# Designing a minibinder for a Streptomyces DUF4279 protein

The surface covered here is an exposed β-strand, a neighbouring helix and the loops around them, on a DUF4279 domain-containing protein from an unclassified Streptomyces. An 80-residue minibinder lays its fourth strand alongside the target's strand and rests its second helix on the adjoining nonpolar side chains. All structures and outcomes below are computed, and no affinity has been measured.

Target sequence: MTTASYTYAERKWADTDATLVVRKDDLDPQAVTARLGLDPTATRLPGPARLRSAGDTSGLWLYQCSTAALGLPEQIDRVVDAVEERAGVLHELAAEGHEVTLTAFGFVGNGSVLEIMPQTALRIASLGIPLELRVSGSER

Starting binder: MKIEEKEIKSFFPDDKPEVEKTGGNLIQKWPGTNFKLVLSQSDEELSIKFEPNDIDDDDKEKILKILPKFLKFVEKILSQ

Here is the predicted structure of the unmutated complex.
């Protein structure tokens, strides 16, 4: 599945998504779902402890928007809309040792411009959870 | 790493962020604010983490000014 190697212009960020990530070495996805009252889009059970030195084996609970038509700021808004009434529970989970982060991901190609609206950052800051921007595809 | 402490400090001479290097991360604390920015770098990915902590009204005003400047700094470094 190879996309054509020539384009007239690239989007600012390609293949974007925004995800609320709840992570912990011994995460129980059913417990997180029950506490939040929100179905995840994906989960990962924690891996065996003996494999932790080989890589990240943390349990994950994810709520993601990756709708291609929306672009990253609206993808973030969709995730925040779903979880903002649950901010108190997110803080409780963080206090109990979960890593709770809103992650924005995208590929930056030649000619792409890294852009996040400041108002987006403020909305997330008002929830009191970290925002992480992960940018991939840079040539160095 | 592509980005070092002195590049951040020289790009923001008036803001004077405090920069700490911890475990391969560059942590920026901005005077008069409760938030921090954590920069993590690898050969394949750049991660910029904004960490709020009891954000007040003054912090909100500084986020609107500082975060866009920091993103422009990152874009400048990545574009060279």
């Amino acid at each position: 599945m190879t996309t054509a190697s020539y384009t007239y212009a690239e989007r600012k960020w390609a293949d974007t998504d925004a995800t609320l990530v709840v992570r912990k070495d011994d995460l129980d996805p059913q417990a997180v779902t029950a506490r939040l009252g929100l179905d995840p889009t994906a989960t990962r059970l924690p891996g065996p402890a003996r494999l932790r030195s080989a890589g990240d084996t943390s349990g994950l609970w994810l709520y993601q928007c990756s709708t291609a038509a929306l672009g990253l700021p609206e993808q973030i808004d969709r995730v925040v809309d779903a979880v903002e009434e649950r901010a108190g529970v997110l803080h409780e989970l963080a206090a109990e040792g979960h890593e709770v982060t809103l992650t924005a991901f995208g590929f930056v190609g030649n000619g792409s411009v890294l852009e996040i609206m400041p108002q987006t950052a403020l909305r997330i800051a008002s929830l009191g959870i970290p925002l992480e921007l992960r940018v991939s595809g840079s040539e160095r | 790493m592509k980005i070092e402490e002195k590049e951040i400090k020289s790009f923001f001479p008036d803001d004077k962020p405090e920069v700490e290097k911890t475990g391969g991360n560059l942590i920026q604390k901005w005077p008069g604010t409760n938030f921090k920015l954590v920069l993590s770098q690898s050969d394949e990915e750049l991660s910029i983490k904004f960490e709020p902590n009891d954000i007040d009204d003054d912090d909100k005003e500084k986020i609107l000014k500082i975060l866009p400047k920091f993103l422009k700094f990152v874009e400048k470094i990545l574009s060279q």

Each variant is built on the best design so far and compared with it. Edits always refer to the binder.

## 1. E44G/E75R

E44G/E75R ranks lower than the start. Binder E44, in the loop before strand 4, lies at the fringe of target V135, S136 and G137, while E75 in helix 2 grazes target V113 and L114. After the edits, the binder cannot be placed reliably. Glycine may loosen the loop, or arginine may suit its surroundings poorly, but the two effects cannot be separated.

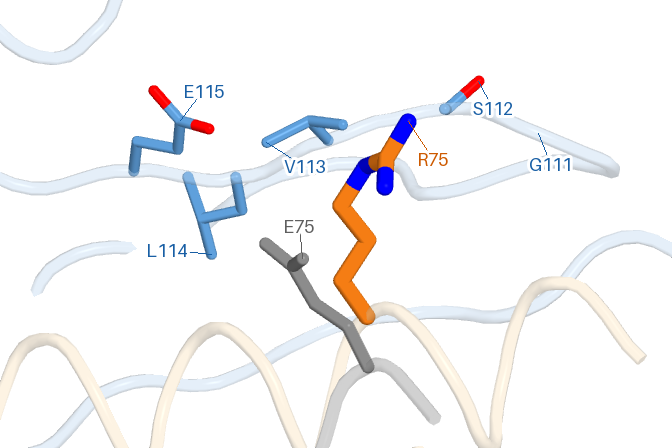
E75R beside target V113, L114 and E115, with the old side chain gray, the new one orange and target residues blue. These views use one predicted model apiece and draw its polar contacts as dashes; some don't hold up in repeat predictions, and the text doesn't count them.

## 2. P52I/L64K

P52I/L64K is predicted to bind far worse. Binder P52 ends strand 4 against target G128 and I129, and L64 in helix 2 leans on target P118. The variant has no dependable docked position. Losing proline's rigidity and putting a charge into a nonpolar contact are both plausible causes.

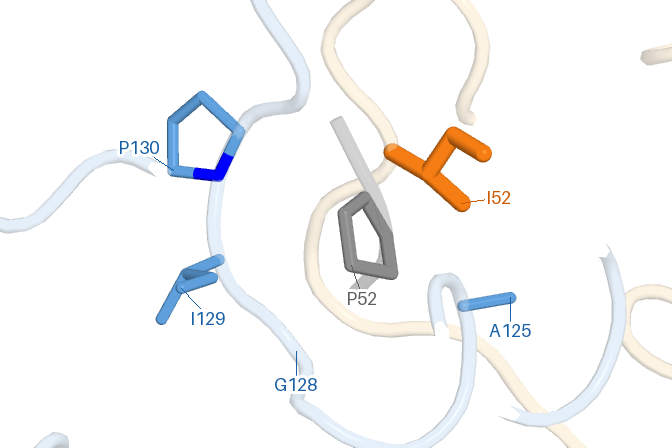
P52I with target A125, G128, I129 and P130.

## 3. I3L

I3L ranks higher and becomes the best design so far. Neither side chain at this N-terminal loop position keeps contact with the target. Elsewhere, binder I48 now rests against target L133, and binder E75 against target V113. Any effect is presumably indirect, since the contacts do not show how this distant swap helps.

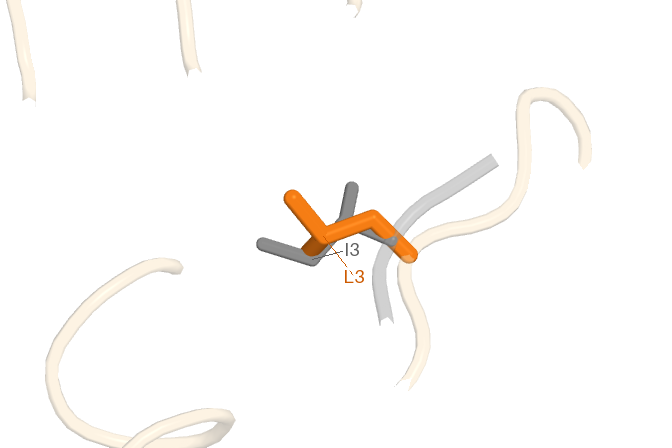
I3L, with no target residue near enough to be drawn.

## 4. D14E/G24D/I48V/L71F

With D14E/G24D/I48V/L71F, the design ranks far lower. Binder positions 14 and 24 are in loops away from the interface. In strand 4, V48 keeps the backbone hydrogen bond to target L133 but, being a carbon smaller, loses isoleucine's packing against it. In helix 2, F71 keeps leucine's contacts with target L114 and I116 and also reaches L133. An added contact evidently does not guarantee a better rank, though no single edit can be blamed.

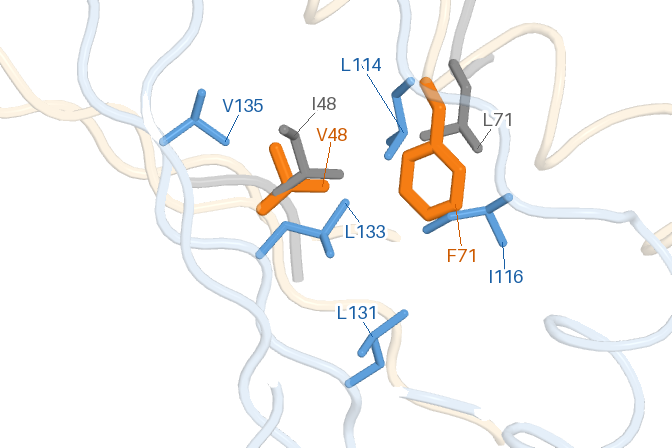
L71F and I48V among target L114, I116, L131, L133 and V135.

## 5. E44D/E45D/F50W/L71V

Predicted binding is far worse for E44D/E45D/F50W/L71V. Beforehand, binder E44 hydrogen-bonds through its backbone to target S136, E45 forms a salt bridge with target R134, F50 fits against target A125 and L131, and L71 covers target L114 and I116. No convincing complex remains. Aspartate may be too short for the salt bridge, tryptophan too bulky, or valine too small for its patch.

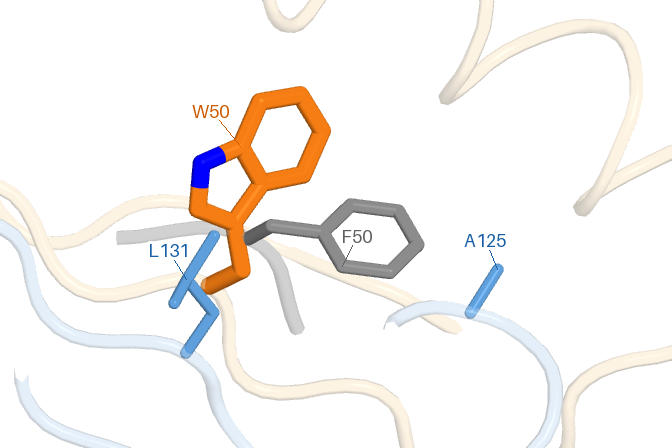
F50W next to target A125 and L131.

## 6. F50Y

F50Y alone ranks far lower. Binder F50 pairs its backbone with target L131 and sets its ring against that residue and A125. With tyrosine, the binder's placement becomes uncertain. The only addition is a hydroxyl, which suggests that, with the present neighbours, the ring's tip lacks room or a hydrogen-bond partner.

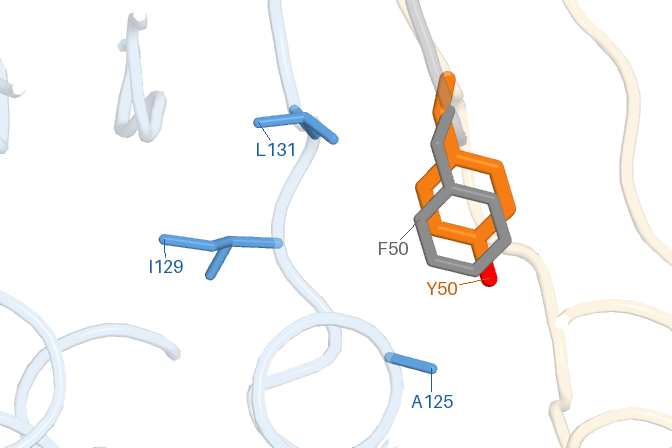
F50Y with target I124, A125, I129 or L131 nearby, of which A125, I129 and L131 are drawn.

## 7. K49M/I63S/L71F/L78V

K49M/I63S/L71F/L78V also ranks far lower. Binder K49 in strand 4 lies over target P130 and E132. Along helix 2, I63 skims target A125, L71 meets target L114 and I116, and L78 meets target V135. The variant finds no reliable binding position. It removes a positive charge near a target glutamate and shrinks two hydrophobic helix residues, any of which could matter. F71 still allowed docking in variant 4, so it may not be the sole cause.

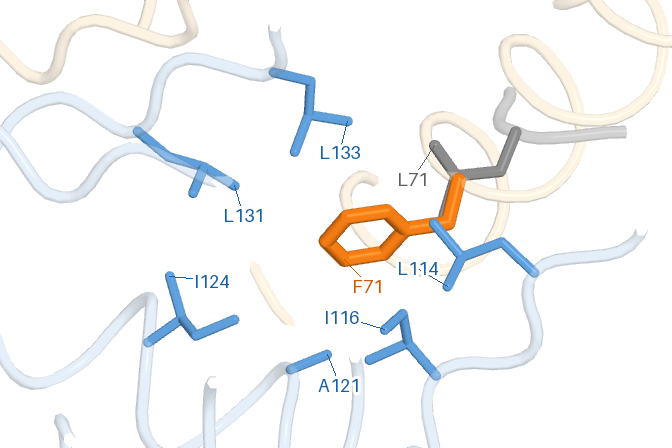
L71F amid target L114, I116, A121, I124, L131 and L133.

## 8. L46M/L67F/V74I/E75Q

The L46M/L67F/V74I/E75Q variant is predicted to bind worse. In strand 4, binder M46 retains the backbone bond to target V135. In helix 2, Q75 behaves like glutamate, touching target V113 and L114 and hydrogen-bonding to the L114 backbone. F67 reaches target I116, where leucine only brushed A121, and I74 loses valine's marginal contact with target L114. These modest shifts do not clearly explain the drop.

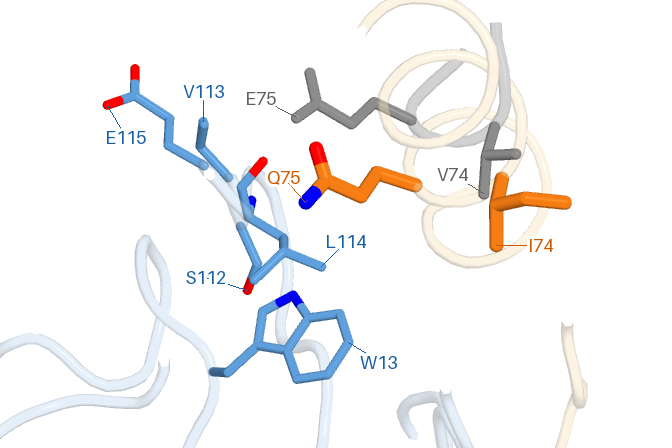
E75Q and V74I near target W13, S112, V113, L114 and E115.

## 9. L46V/F50Y

L46V/F50Y ranks far below the best design so far. Binder L46 and F50 pair with target V135 and L131 toward opposite ends of the strand, and the edited binder no longer docks convincingly. F50Y did this by itself in variant 6, so we learn little about valine, except that it does not rescue the tyrosine.

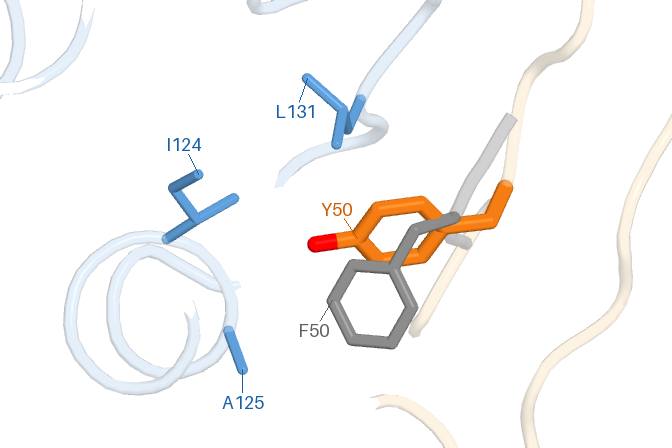
F50Y beside target I124, A125 and L131.

## 10. S47W/K49W

S47W/K49W is predicted to bind much worse. Binder S47 hydrogen-bonds to target E132, and K49 lies against E132 and P130. With two tryptophans there, the model cannot settle on a complex. Side chains alternate along a strand, so these share a face, opposite target E132 and R134. Large aromatics probably suit that charged surface poorly.

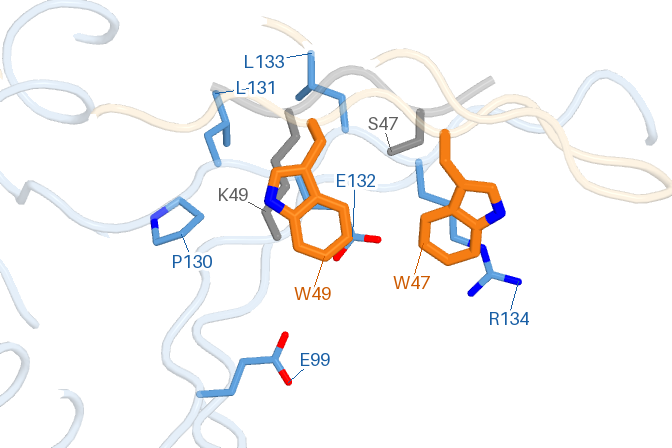
K49W and S47W facing target E99 and the stretch from P130 to R134.

## 11. L64M/L67Y/L71Y/E75I

The rank falls sharply with L64M/L67Y/L71Y/E75I. All four sit on the target-facing side of helix 2. Binder L64 contacts target P118 and L122, L67 is just within reach of target A121, L71 contacts target L114 and I116, and E75 hydrogen-bonds to the target L114 backbone. No trustworthy arrangement survives. The tyrosines may crowd this face, and isoleucine's side chain cannot make a hydrogen bond.

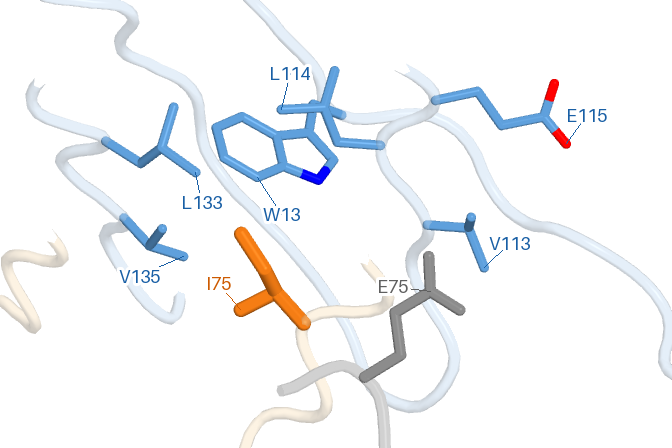
E75I with target W13, V113, L114, E115, L133 and V135.

## 12. E44N/S47T/F50Y/L64A

E44N/S47T/F50Y/L64A is predicted to bind better and is carried forward. Binder N44 keeps the bond to target S136, adds backbone pairing with G137 and touches S138. T47 trades serine's hydrogen bond to target E132 for packing against E132 and R134. Y50 stays paired with and packed against target L131 but leaves A125.

In helix 2, A64 meets target A121 and L122, where leucine met P118 and L122. Binder K60 gains target A125 and S126, and P68 gains target A121, while K49 in the strand loses target P130.

Tyrosine 50 ranked far lower on its own, so its effect depends on context. Perhaps the smaller A64 lets the helix settle differently and makes room for the hydroxyl, but no variant isolates that.

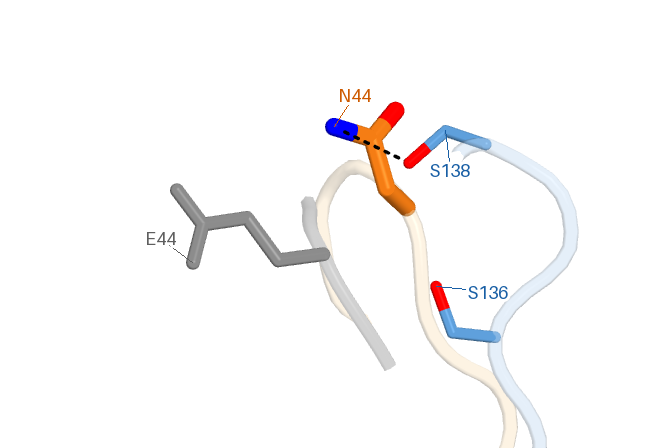
E44N beside target S136 and S138.

## 13. I48R/Y50L/I55L/E61D

I48R/Y50L/I55L/E61D ranks far lower than the new best design so far. Binder I48 and Y50 contact target L133 and L131 through both backbone and side chain, whereas loop residue I55 and helix residue E61 only graze target A125 and L122. The variant cannot be docked with confidence. Arginine in a hydrophobic seam is a likely problem, and losing the ring at 50 may add to it.

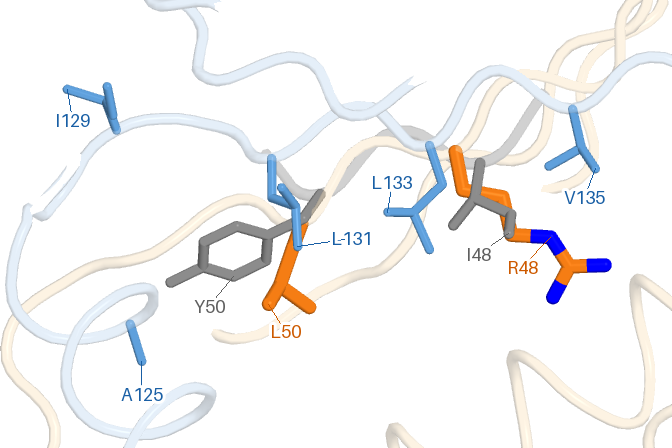
I48R and Y50L with target A125, I129, L131, L133 and V135.

## 14. K49F/P68A

For K49F/P68A, predicted binding is far worse. Binder K49 lies against target E132, and P68 in helix 2 against target A121. The edits leave no well-defined complex. Phenylalanine gives up a charge that complements the glutamate, and removing proline may reshape the helix. Methionine and tryptophan at 49 also came with large drops, though always alongside other edits.

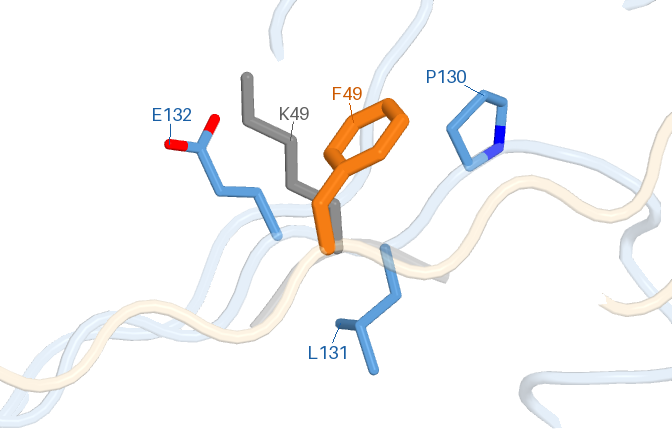
K49F opposite target P130, L131 and E132.

## 15. N44T/Y50F/L67F/L78E

N44T/Y50F/L67F/L78E ranks much lower. Binder T44 keeps the backbone bond to target S136 but loses G137 and S138. F50 regains target A125, and F67 adds target L131 to its contact with A121. E78 still touches target V135 and hydrogen-bonds to the G137 backbone, but loses leucine's contact with V108. Poorer strand pairing and a charge next to valine may outweigh the added aromatic contacts.

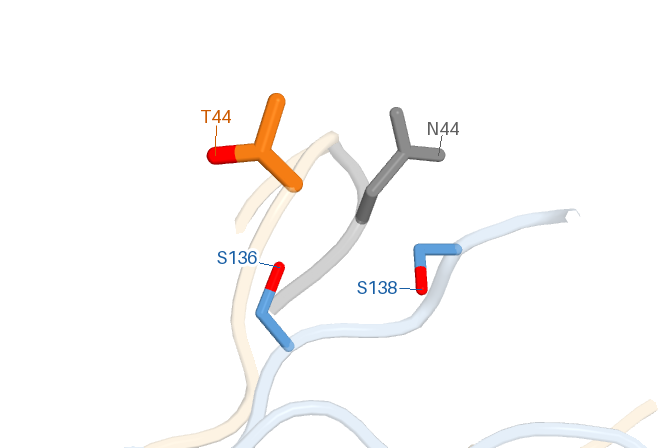
N44T next to target S136 and S138.

## 16. L46Y/I48Q

L46Y/I48Q is predicted to bind far worse. Binder L46 and I48 make backbone bonds to target V135 and L133, and I48 also nestles against L133. After the edits, docking is unreliable. Both new residues could form the same backbone bonds, so the trouble probably lies in tyrosine's bulk or glutamine's polarity on this hydrophobic face.

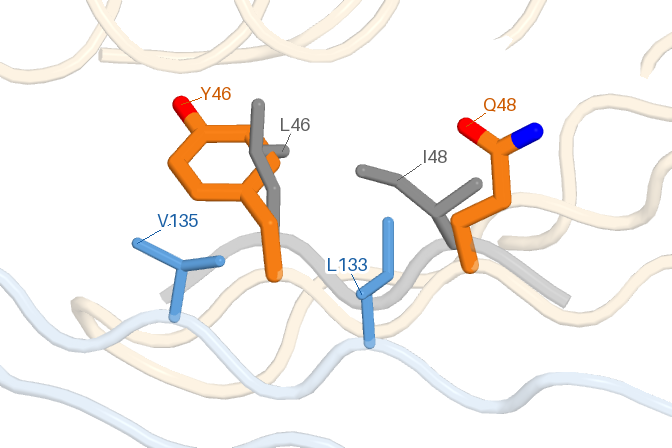
I48Q and L46Y near target L133 and V135.

## 17. L71I/S79Y

L71I/S79Y ranks higher, and both edits are kept. Binder I71 holds on to target L114 and exchanges I116 for W13 and L133. At the end of helix 2, S79 had no lasting contact, but Y79 lies against target V108, G109 and N110. It also hydrogen-bonds to the V108 backbone and to S138, a good use of a ring with a polar tip.

Elsewhere, binder E45 gains target S136, L67 gains target L131 and V74 gains target V135, while T47 loses target R134. The tyrosine's new foothold is an appealing explanation, but neither edit is tested alone.

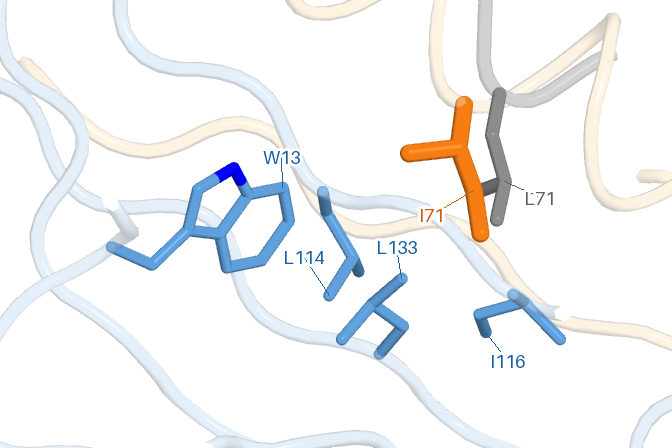
L71I among target W13, L114, I116 and L133.

## The resulting design

The best design overall is variant 17, which carries I3L/E44N/S47T/F50Y/L64A/L71I/S79Y. It ranks far higher than the start, and its interface is predicted with confidence.

Its sequence: MKLEEKEIKSFFPDDKPEVEKTGGNLIQKWPGTNFKLVLSQSDNELTIKYEPNDIDDDDKEKIAKILPKFIKFVEKILYQ

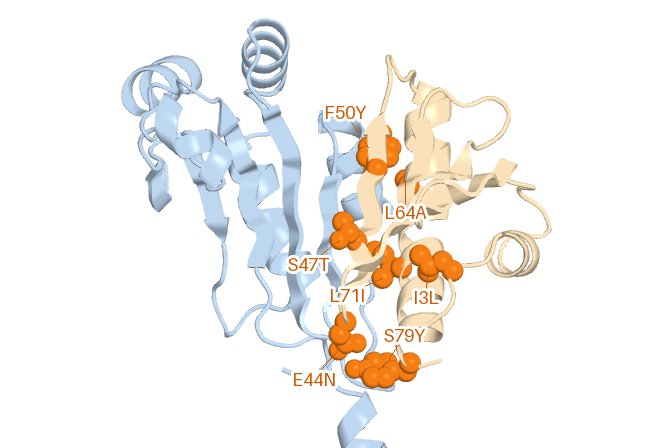
The whole final complex, with the target pale blue, the binder pale orange and side chains that differ from the start as orange spheres.

## What this target wants from a binder

The predictions favor continuous strand pairing, with binder 44, 46, 48 and 50 bonded to the backbone of target G137, V135, L133 and L131. Asparagine fits at 44, aliphatic side chains at 46 and 48, and a ring at 50, with P52 ending the strand. On the strand's other face they favor polar residues: E45 for the salt bridge with target R134, and T47 and K49 beside target E132.

On helix 2, they favor compact nonpolar residues: A64 and P68 at the target's helix, then L67, I71, V74 and L78 over its hydrophobic patch. Binder K60 lies against target A125 and S126, E75 hydrogen-bonds to target W13 and the L114 backbone, and Y79 reaches the target's loops.

The predictions argue against polar or charged residues at 48, hydrophobic replacements for K49, aromatics at 67 or 71, and tyrosine at 50 without accompanying edits. Only that last warning rests on a single-edit comparison; the others come from combinations and are less certain.